# Exploring a minibinder for a DUF4625 domain-containing protein

The target is a DUF4625 domain-containing protein from Bacteroidota.

Target sequence: MIKVTAFLATVVLLSSCDFKAEVKTSSNAAAVSTSASTSPKIKNGIDLKANGLTVSQAFLIYEDGTLVGDDNTAKVGQKIKMRLVIDGGWEEVEGRVYPGASEKIETNEGDVVLDEKDLFASMETGVAAEDAKLITLSAVITGLDKLHDYFLVTFKVWDKKGKSEVTGSYKLFIK

Starting binder: MKEIKIGYKRFRIERQPNKLILTLIEESRDGPEVTATIKEYKIKDEDEAKKVLAEIRAEIERRQ

The two are predicted to dock like this:
Amino acid sequence: MIKVTAFLATVVLLSSCDFKAEVKTSSNAAAVSTSASTSPKIKNGIDLKANGLTVSQAFLIYEDGTLVGDDNTAKVGQKIKMRLVIDGGWEEVEGRVYPGASEKIETNEGDVVLDEKDLFASMETGVAAEDAKLITLSAVITGLDKLHDYFLVTFKVWDKKGKSEVTGSYKLFIK
Amino acid sequence: MKEIKIGYKRFRIERQPNKLILTLIEESRDGPEVTATIKEYKIKDEDEAKKVLAEIRAEIERRQ
């Protein structure tokens, strides 16, 4: 583990990892590879910070699976799904993972219209580790008292059996 | 704030000075997916609030 972990630590901080490898192994090619292949694909202006969870993708889709454009716009009644692809960092207990998720939605004026402390509160037996690789937090606004300039969606996904988490936010525009 | 749980659906009704907000949280059985449904109802007085609450009760009944 030290060898591979050292490289992982180097990739995070130092780009190290294998011996022999030490070789600088590569060199340029390794660096280019690491830079190109390990960068997360974060779309839709999602601002996130991961601590312990490895998020490789974050993006918004509509109900039919098409990507939401960078304008993050939906109609009243149209579902938006936020997808987080989490490649690692979950603590497994007998093949199961126990995710938590919080979500807060507030208008540009600061009115809080959703404040859920744990969207997964009913998942007492957890989920299969394979299923935890894709976390989906969806929202649909089916009625408005007035037109708001935008909604700020703030989320946290966390490991109930460990200390790993990811927090983030994005703006949602309802026309 | 009232919360009503029916299976894996949680309904919450919140009252603010000029609106009522209905929130529905639905969990997927197939994995870690949740949908939050939010509806704001404008209210201007207690008579309208009572009508909106009746509408919310009907909505909850339809979704169970």
């Amino acid at each position: 583990m030290i060898k591979v972990t050292a490289f992982l630590a180097t990739v995070v901080l130092l780009s190290s990892c294998d011996f022999k490898a030490e070789v600088k192994t590569s060199s340029n090619a390794a660096a280019v590879s690491t830079s190109a292949s390990t960068s997360p694909k974060i779309k839709n202006g999602i601002d996130l910070k991961a601590n312990g969870l490895t998020v490789s993708q974050a993006f918004l889709i509509y109900e039919d699976g098409t990507l939401v454009g960078d304008d993050n716009t939906a109609k009243v009644g149209q579902k938006i799904k936020m997808r987080l692809v989490i490649d690692g960092g979950w603590e497994e207990v007998e093949g199961r993972v126990y995710p938590g998720a919080s979500e807060k939605i507030e208008t540009n004026e600061g009115d809080v219209v959703l404040d859920e402390k744990d969207l997964f509160a009913s998942m007492e037996t957890g989920v299969a580790a394979e299923d935890a690789k894709l976390i989906t937090l969806s929202a649909v606004i089916t009625g408005l008292d007035k037109l708001h300039d935008y909604f700020l969606v703030t989320f946290k996904v966390w490991d109930k059996k460990g200390k790993s988490e990811v927090t983030g936010s994005y703006k949602l525009f309802i026309k | 704030m009232k919360e009503i749980k029916i299976g894996y659906k949680r309904f919450r009704i919140e009252r603010q000075p000029n609106k009522l907000i209905l929130t529905l949280i639905e969990e997927s059985r197939d994995g870690p997916e949740v949908t939050a449904t939010i509806k704001e109802y404008k209210i201007k007085d207690e008579d309208e609030a009572k009508k909106v609450l009746a509408e919310i009760r009907a909505e909850i009944e339809r979704r169970q």

All structures and binding changes here are computed predictions, not measurements.

## G31S/T37S

What do serines do at binder loop position 31 and strand 4 position 37?

Prediction: The pair is advantageous and becomes the working design. Ser31 grazes the target's Val127 as well as Met123, while Ser37 only brushes the target's Val140, against which Thr37 packed. These small differences do not explain the gain.

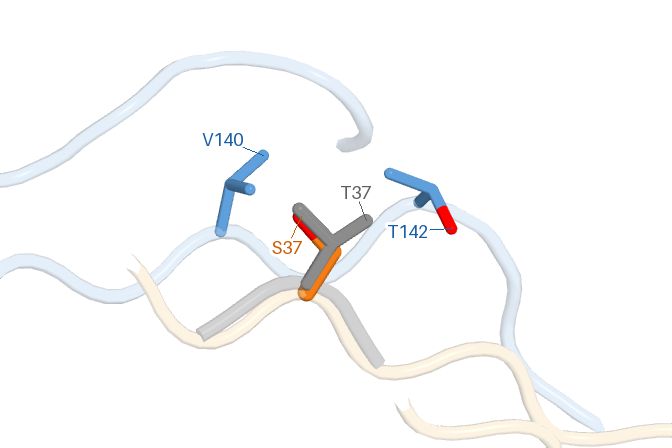
T37S beside target Val140 and Thr142, with the old side chain gray, the new one orange and target residues blue. Each close-up shows one of several predicted models, with close polar atoms joined by dashes; the text counts only contacts that most of the models share.

## E27S/K39N

How does the binder respond to shorter, uncharged side chains in strands 3 and 4?

Prediction: The variant is severely damaging, with no reliable bound structure. Binder Glu27 hydrogen-bonded to target Ser122, and binder Lys39 lay against target Thr142 and Gly143. Shorter side chains may fall short of these partners.

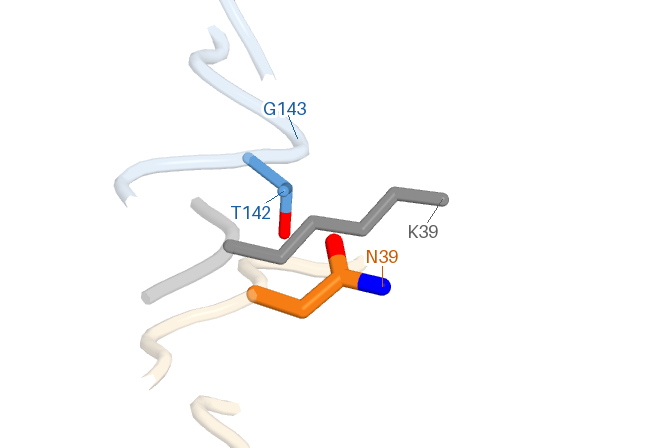
K39N near target Thr142 and Gly143.

## E33D/E40R

What if one glutamate in binder strand 4 is shortened and another reverses charge?

Prediction: Heavy damage follows, and the binder cannot be placed with confidence. Its Glu33 formed a salt bridge with target Lys81, which aspartate may struggle to reach. Arg40 would remove a repulsion from target Asp145, but its bulk may fit poorly.

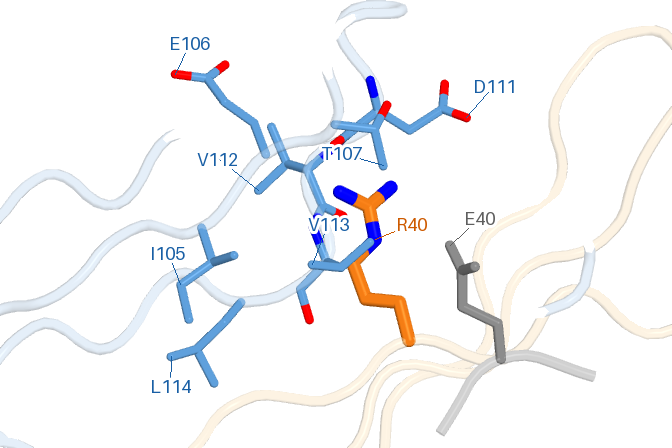
E40R overlaid on the earlier pose, near target Ile105, Asp111 and Val113.

## D30N/E40Y

How do a loop asparagine and a strand 4 tyrosine affect the binder?

Prediction: They are damaging. Binder Asn30, like Asp30, hardly meets the target. Tyr40 reaches target Val113 but gives up Glu40's hydrogen bonds to target His148 and the Asp145 backbone. The binder shifts, and its Thr23 and Ile38 lose packing on target Leu114 and Val113, respectively. The ring may be too large.

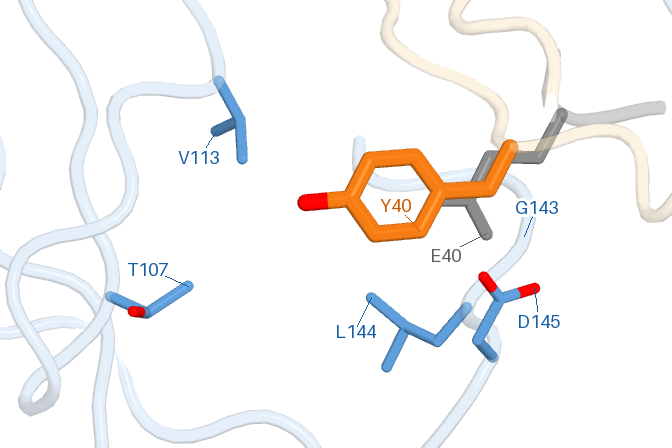
E40Y near target Val113, Leu144 and Asp145, with the old binder overlaid on the new pose.

## E33H/A36D/Y41N/K42A

What comes of these replacements along binder strand 4?

Prediction: Together they are highly damaging, leaving no credible complex. His33 is a poor substitute in the salt bridge to target Lys81, and Asp36 brings charge to where alanine touched target Leu114. Binder Tyr41 and Lys42 both lay near target Asp145. No single cause can be separated out.

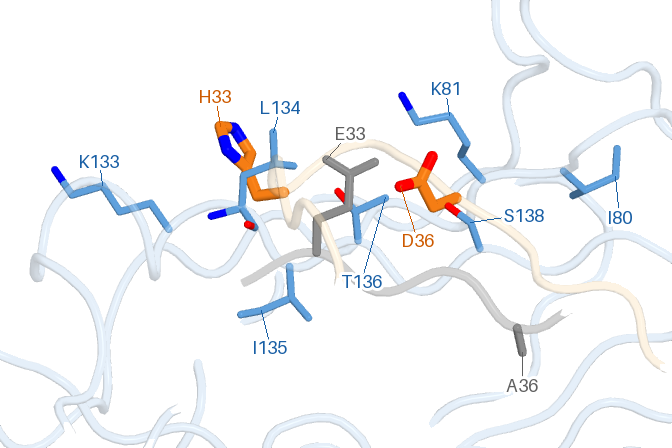
A36D and E33H overlaid on the earlier pose, near target Lys81, Thr136 and Ser138.

## Q16Y/N18R

What happens with larger residues in binder strand 2 and the following loop?

Prediction: The effect is strongly damaging, and no dependable pose emerges. Binder Gln16 hydrogen-bonded to the backbone of target Val112, a bond a rigid tyrosine may not reproduce. Binder Asn18 only skimmed target Asp145.

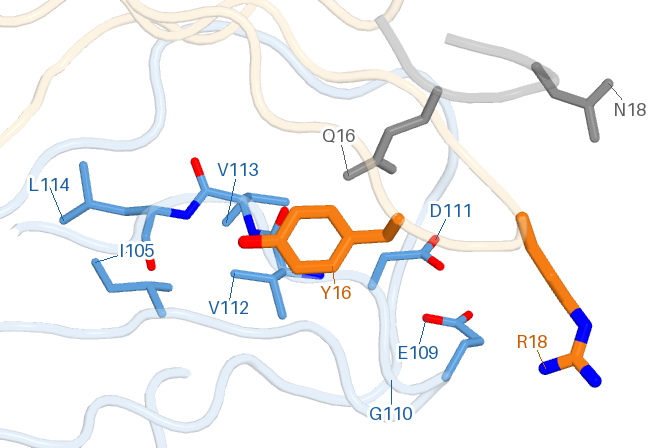
Q16Y and N18R overlaid on the earlier pose, near target Asp111, Val112 and Val113.

## T35Q/A36V/I38S/K42H

How does the binder fare with this set of strand 4 side chains?

Prediction: The set is very damaging, and the binding mode becomes uncertain. Binder Thr35, Ala36 and Lys42 all touched the target, and Ile38 covered its Val113, Leu114 and Ile141. Serine cannot supply that hydrophobic surface, which is one plausible cause.

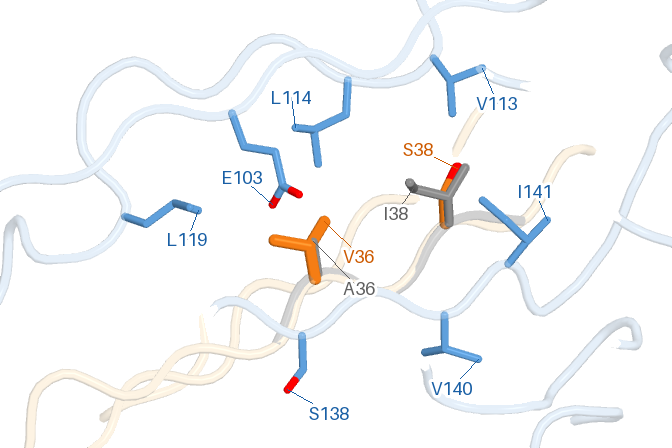
I38S and A36V near target Val113, Leu114 and Ile141.

## E40I

What does isoleucine alone do at position 40 in binder strand 4?

Prediction: This replacement is advantageous and joins the working design. Glu40 held a negative charge beside target Asp145. Ile40 removes it, packs against target Val113 and Leu144, and makes backbone hydrogen bonds with target Gly143 and Asp145, although the bond to His148 goes. Since the tyrosine variant also removed the charge, a compact shape suited to a strand probably matters too.

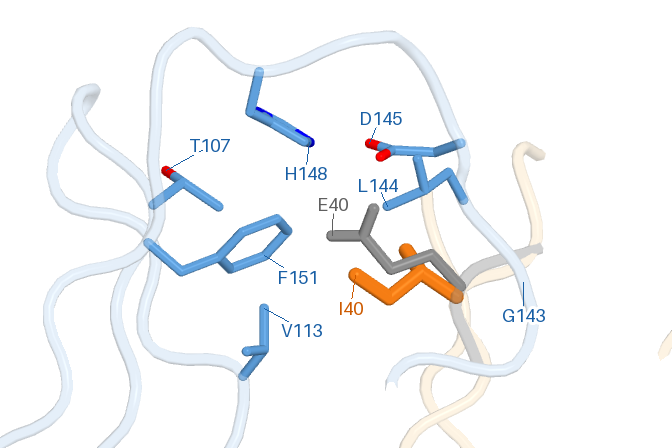
E40I among target Val113, Leu144, Asp145 and Phe151.

## A36N

What is the effect of asparagine in the middle of binder strand 4?

Prediction: It is tolerated without a clear gain, so Ala36 stays. Asn36 keeps the packing on target Leu114 and the backbone bonds to Ser138 and Val140, and adds a hydrogen bond to target Glu103. Lost packing elsewhere, including binder Ile25 on target Leu119, may offset that bond.

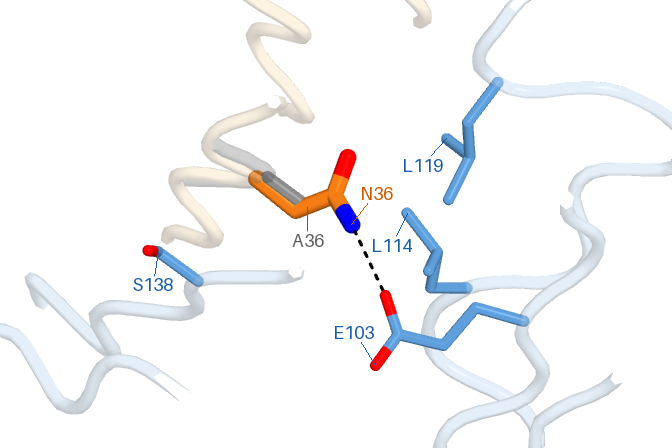
A36N near target Glu103, Leu114 and Ser138.

## K19N

What if lysine becomes asparagine in binder strand 3?

Prediction: This replacement alone is severely damaging, with no trustworthy pose. Binder Lys19 formed salt bridges with target Asp111 and Asp145. Short, neutral asparagine cannot do so, suggesting that this acidic pair needs a long, positive partner.

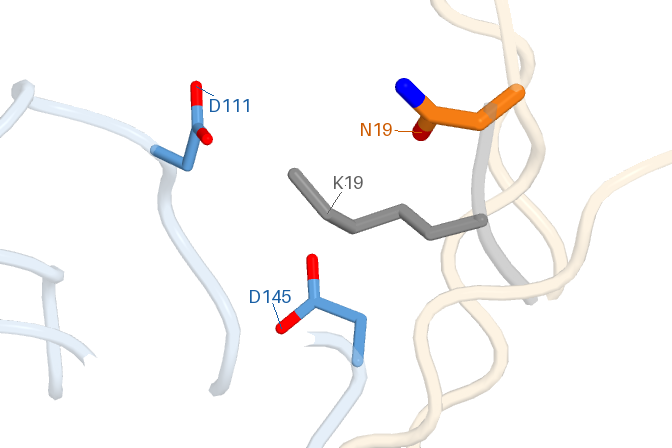
K19N overlaid on the earlier pose, beside target Asp111 and Asp145.

## P32L/A36N

How does leucine in the binder loop combine with Asn36 in strand 4?

Prediction: The combination is tolerated but about neutral, and is not kept. Binder Pro32 rested on target Phe120, Val127, Asp131 and Ile135. Leu32 leaves Asp131 and reaches Pro99, Met123 and Ala132, while Asn36 again bonds to target Glu103. With Asn36 neutral alone, the wider hydrophobic contact seems to add little.

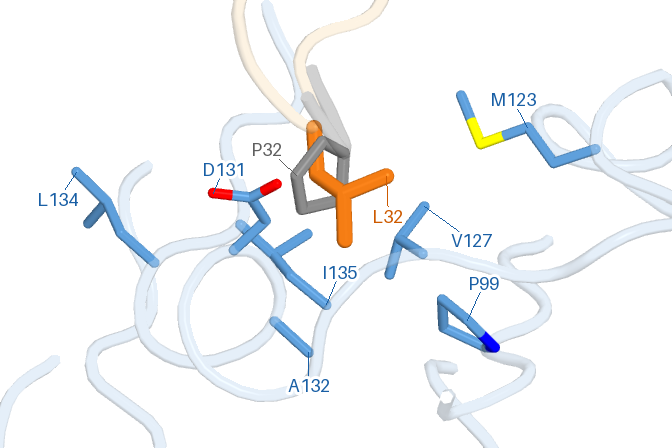
P32L near target Pro99, Met123, Val127 and Ile135.

## Q16L/D30M/E33D/K42N

What follows from these replacements across binder strand 2, the loop and strand 4?

Prediction: They prove highly damaging, yielding no convincing complex. Leu16 cannot make glutamine's hydrogen bond to target Val112, and Asp33 again shortens the reach toward target Lys81. Binder Lys42's contact with target Asp145 is also at stake, whereas Asp30 had little contact to lose.

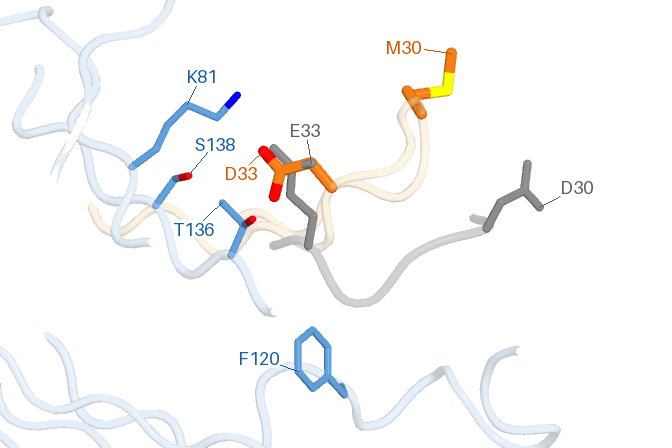
E33D and D30M overlaid on the earlier pose, near target Lys81, Phe120 and Thr136.

## R12I/L22F/S28K/D30G

What about these replacements in binder strands 2 and 3 and the loop?

Prediction: The group is advantageous, and all of it enters the working design. Ile12 gives up arginine's salt bridge to target Glu116, though binder Arg10 keeps its own. Phe22 and Lys28 make no steady target contact, and Gly30 only grazes target Val127 and Asp131. Elsewhere, binder Ile40 gains packing on target Phe151, and binder Glu3 no longer sits close to the like-charged Glu116. These indirect effects may help, but no single replacement can be credited.

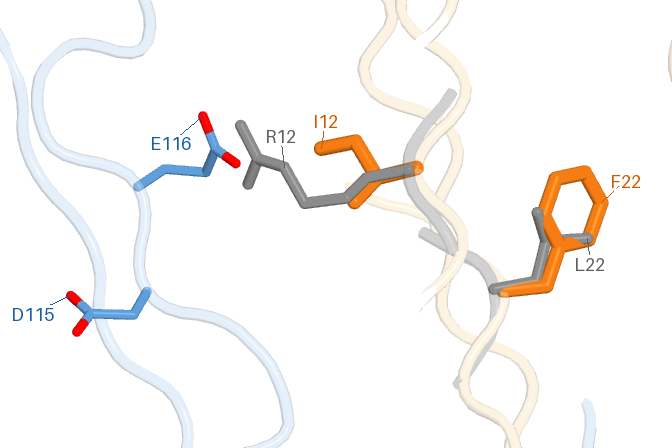
R12I and L22F, with target Asp115 and Glu116.

## P32H

How does histidine compare with proline in the binder loop?

Prediction: The replacement is damaging. His32 keeps the backbone bond to target Thr136 and adds a hydrogen bond to the Leu134 backbone, but loses packing on target Phe120, Val127 and Asp131. Proline and leucine both covered Phe120 and Val127, so hydrophobic contact appears to be worth more here than the new bond.

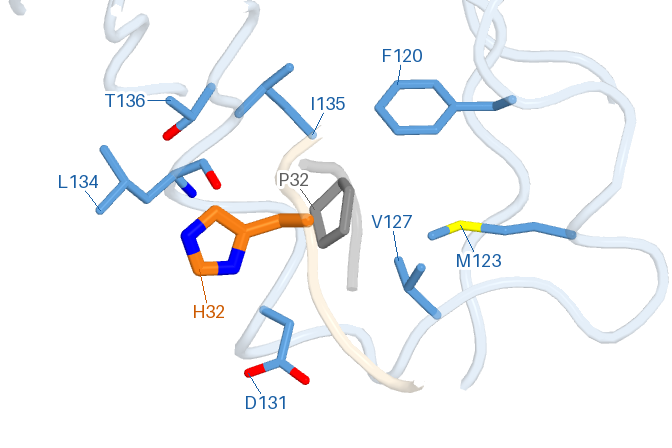
P32H near target Phe120, Val127, Leu134 and Ile135.

## K19E/P32W/A36Q/K39G

What results from changing binder strand 3, the loop and strand 4 together?

Prediction: The damage is severe, with no well-defined placement. Glu19 would face target Asp111 and Asp145 with a repelling charge, and K19N suggests that losing lysine could suffice. Binder Trp32 and Gln36 may also crowd their sites, and Gly39 may loosen the strand.

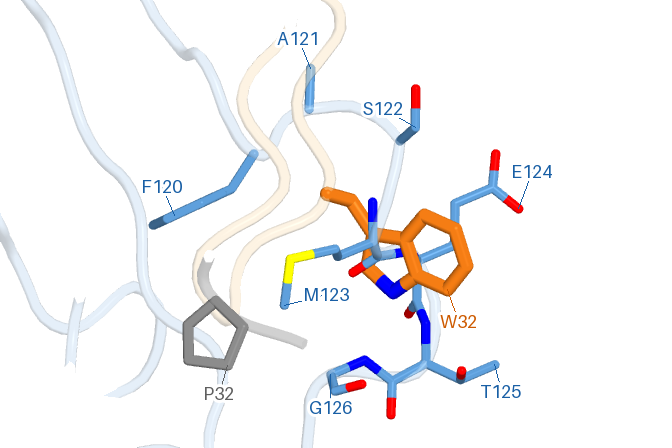
P32W overlaid on the earlier pose, near target Phe120, Ser122 and Met123.

## K5Y/K19H/E33F/K42R

How do these replacements of charged residues in binder strands 1, 3 and 4 fare?

Prediction: This variant is greatly damaging and has no reliable pose. Mostly neutral His19 and nonpolar Phe33 are unlikely to replace the salt bridges to target Asp111, Asp145 and Lys81. Binder Lys5's hydrogen bond to target Ser122 may also go, while Arg42 conserves its charge.

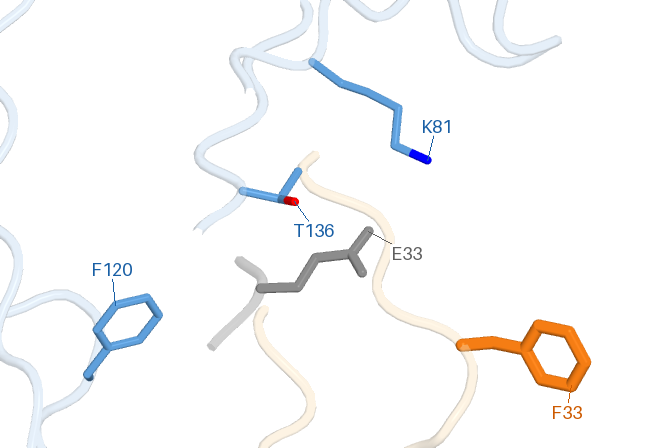
E33F overlaid on the earlier pose, near target Lys81, Phe120 and Thr136.

## I25V/I38T

What if isoleucines in binder strands 3 and 4 become smaller?

Prediction: The pair is damaging and is set aside. Binder Val25 still packs on target Glu116 and Leu119. Thr38 keeps the backbone bonds to target Val140 and Thr142 but loses Ile141, and binder Ala36 loses target Leu114. As with Ser38, reduced hydrophobic bulk is a likely contributor, though neither was tried alone.

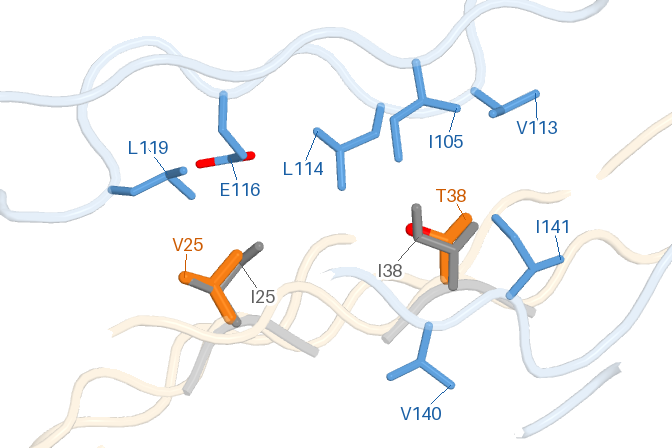
I38T and I25V near target Glu116, Leu119, Val140 and Ile141.

## The final design and what the target wants

The best design carries R12I/L22F/S28K/D30G/G31S/T37S/E40I and is predicted to bind far better than the starting one.

Final binder: MKEIKIGYKRFIIERQPNKLIFTLIEEKRGSPEVTASIKIYKIKDEDEAKKVLAEIRAEIERRQ

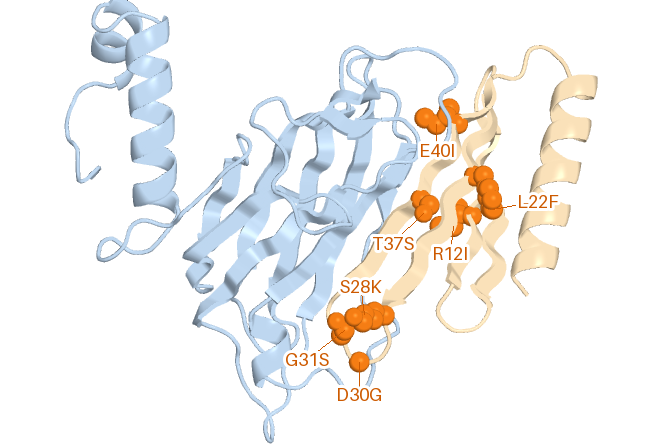
The final complex, with the target pale blue, the binder pale orange and changed side chains as orange spheres.

The predictions favor a binder whose residues 32 to 40 pair, backbone to backbone, with the target from Thr136 to Asp145. The side chains along this stretch should be mainly compact and hydrophobic: binder Pro32 or Leu32 over target Phe120 and Val127, Val34 against Leu119 and Leu137, Ile38 against Ile141, and Ile40 against Val113, Leu144 and Phe151. Binder position 36 accepts alanine or asparagine.

Among polar contacts, the predictions most clearly favor binder Lys19 between target Asp111 and Asp145. Binder Glu33 opposite target Lys81 and binder Gln16 beside target Val112 also look worth keeping, although they were only replaced in combinations. Binder Arg12's salt bridge appears dispensable.

In the binder, the predictions argue against losing the positive charge at 19 or placing histidine at 32, and they prefer isoleucine to glutamate at 40. More tentatively, they disfavor small polar residues at 38 and bulky ones at 40.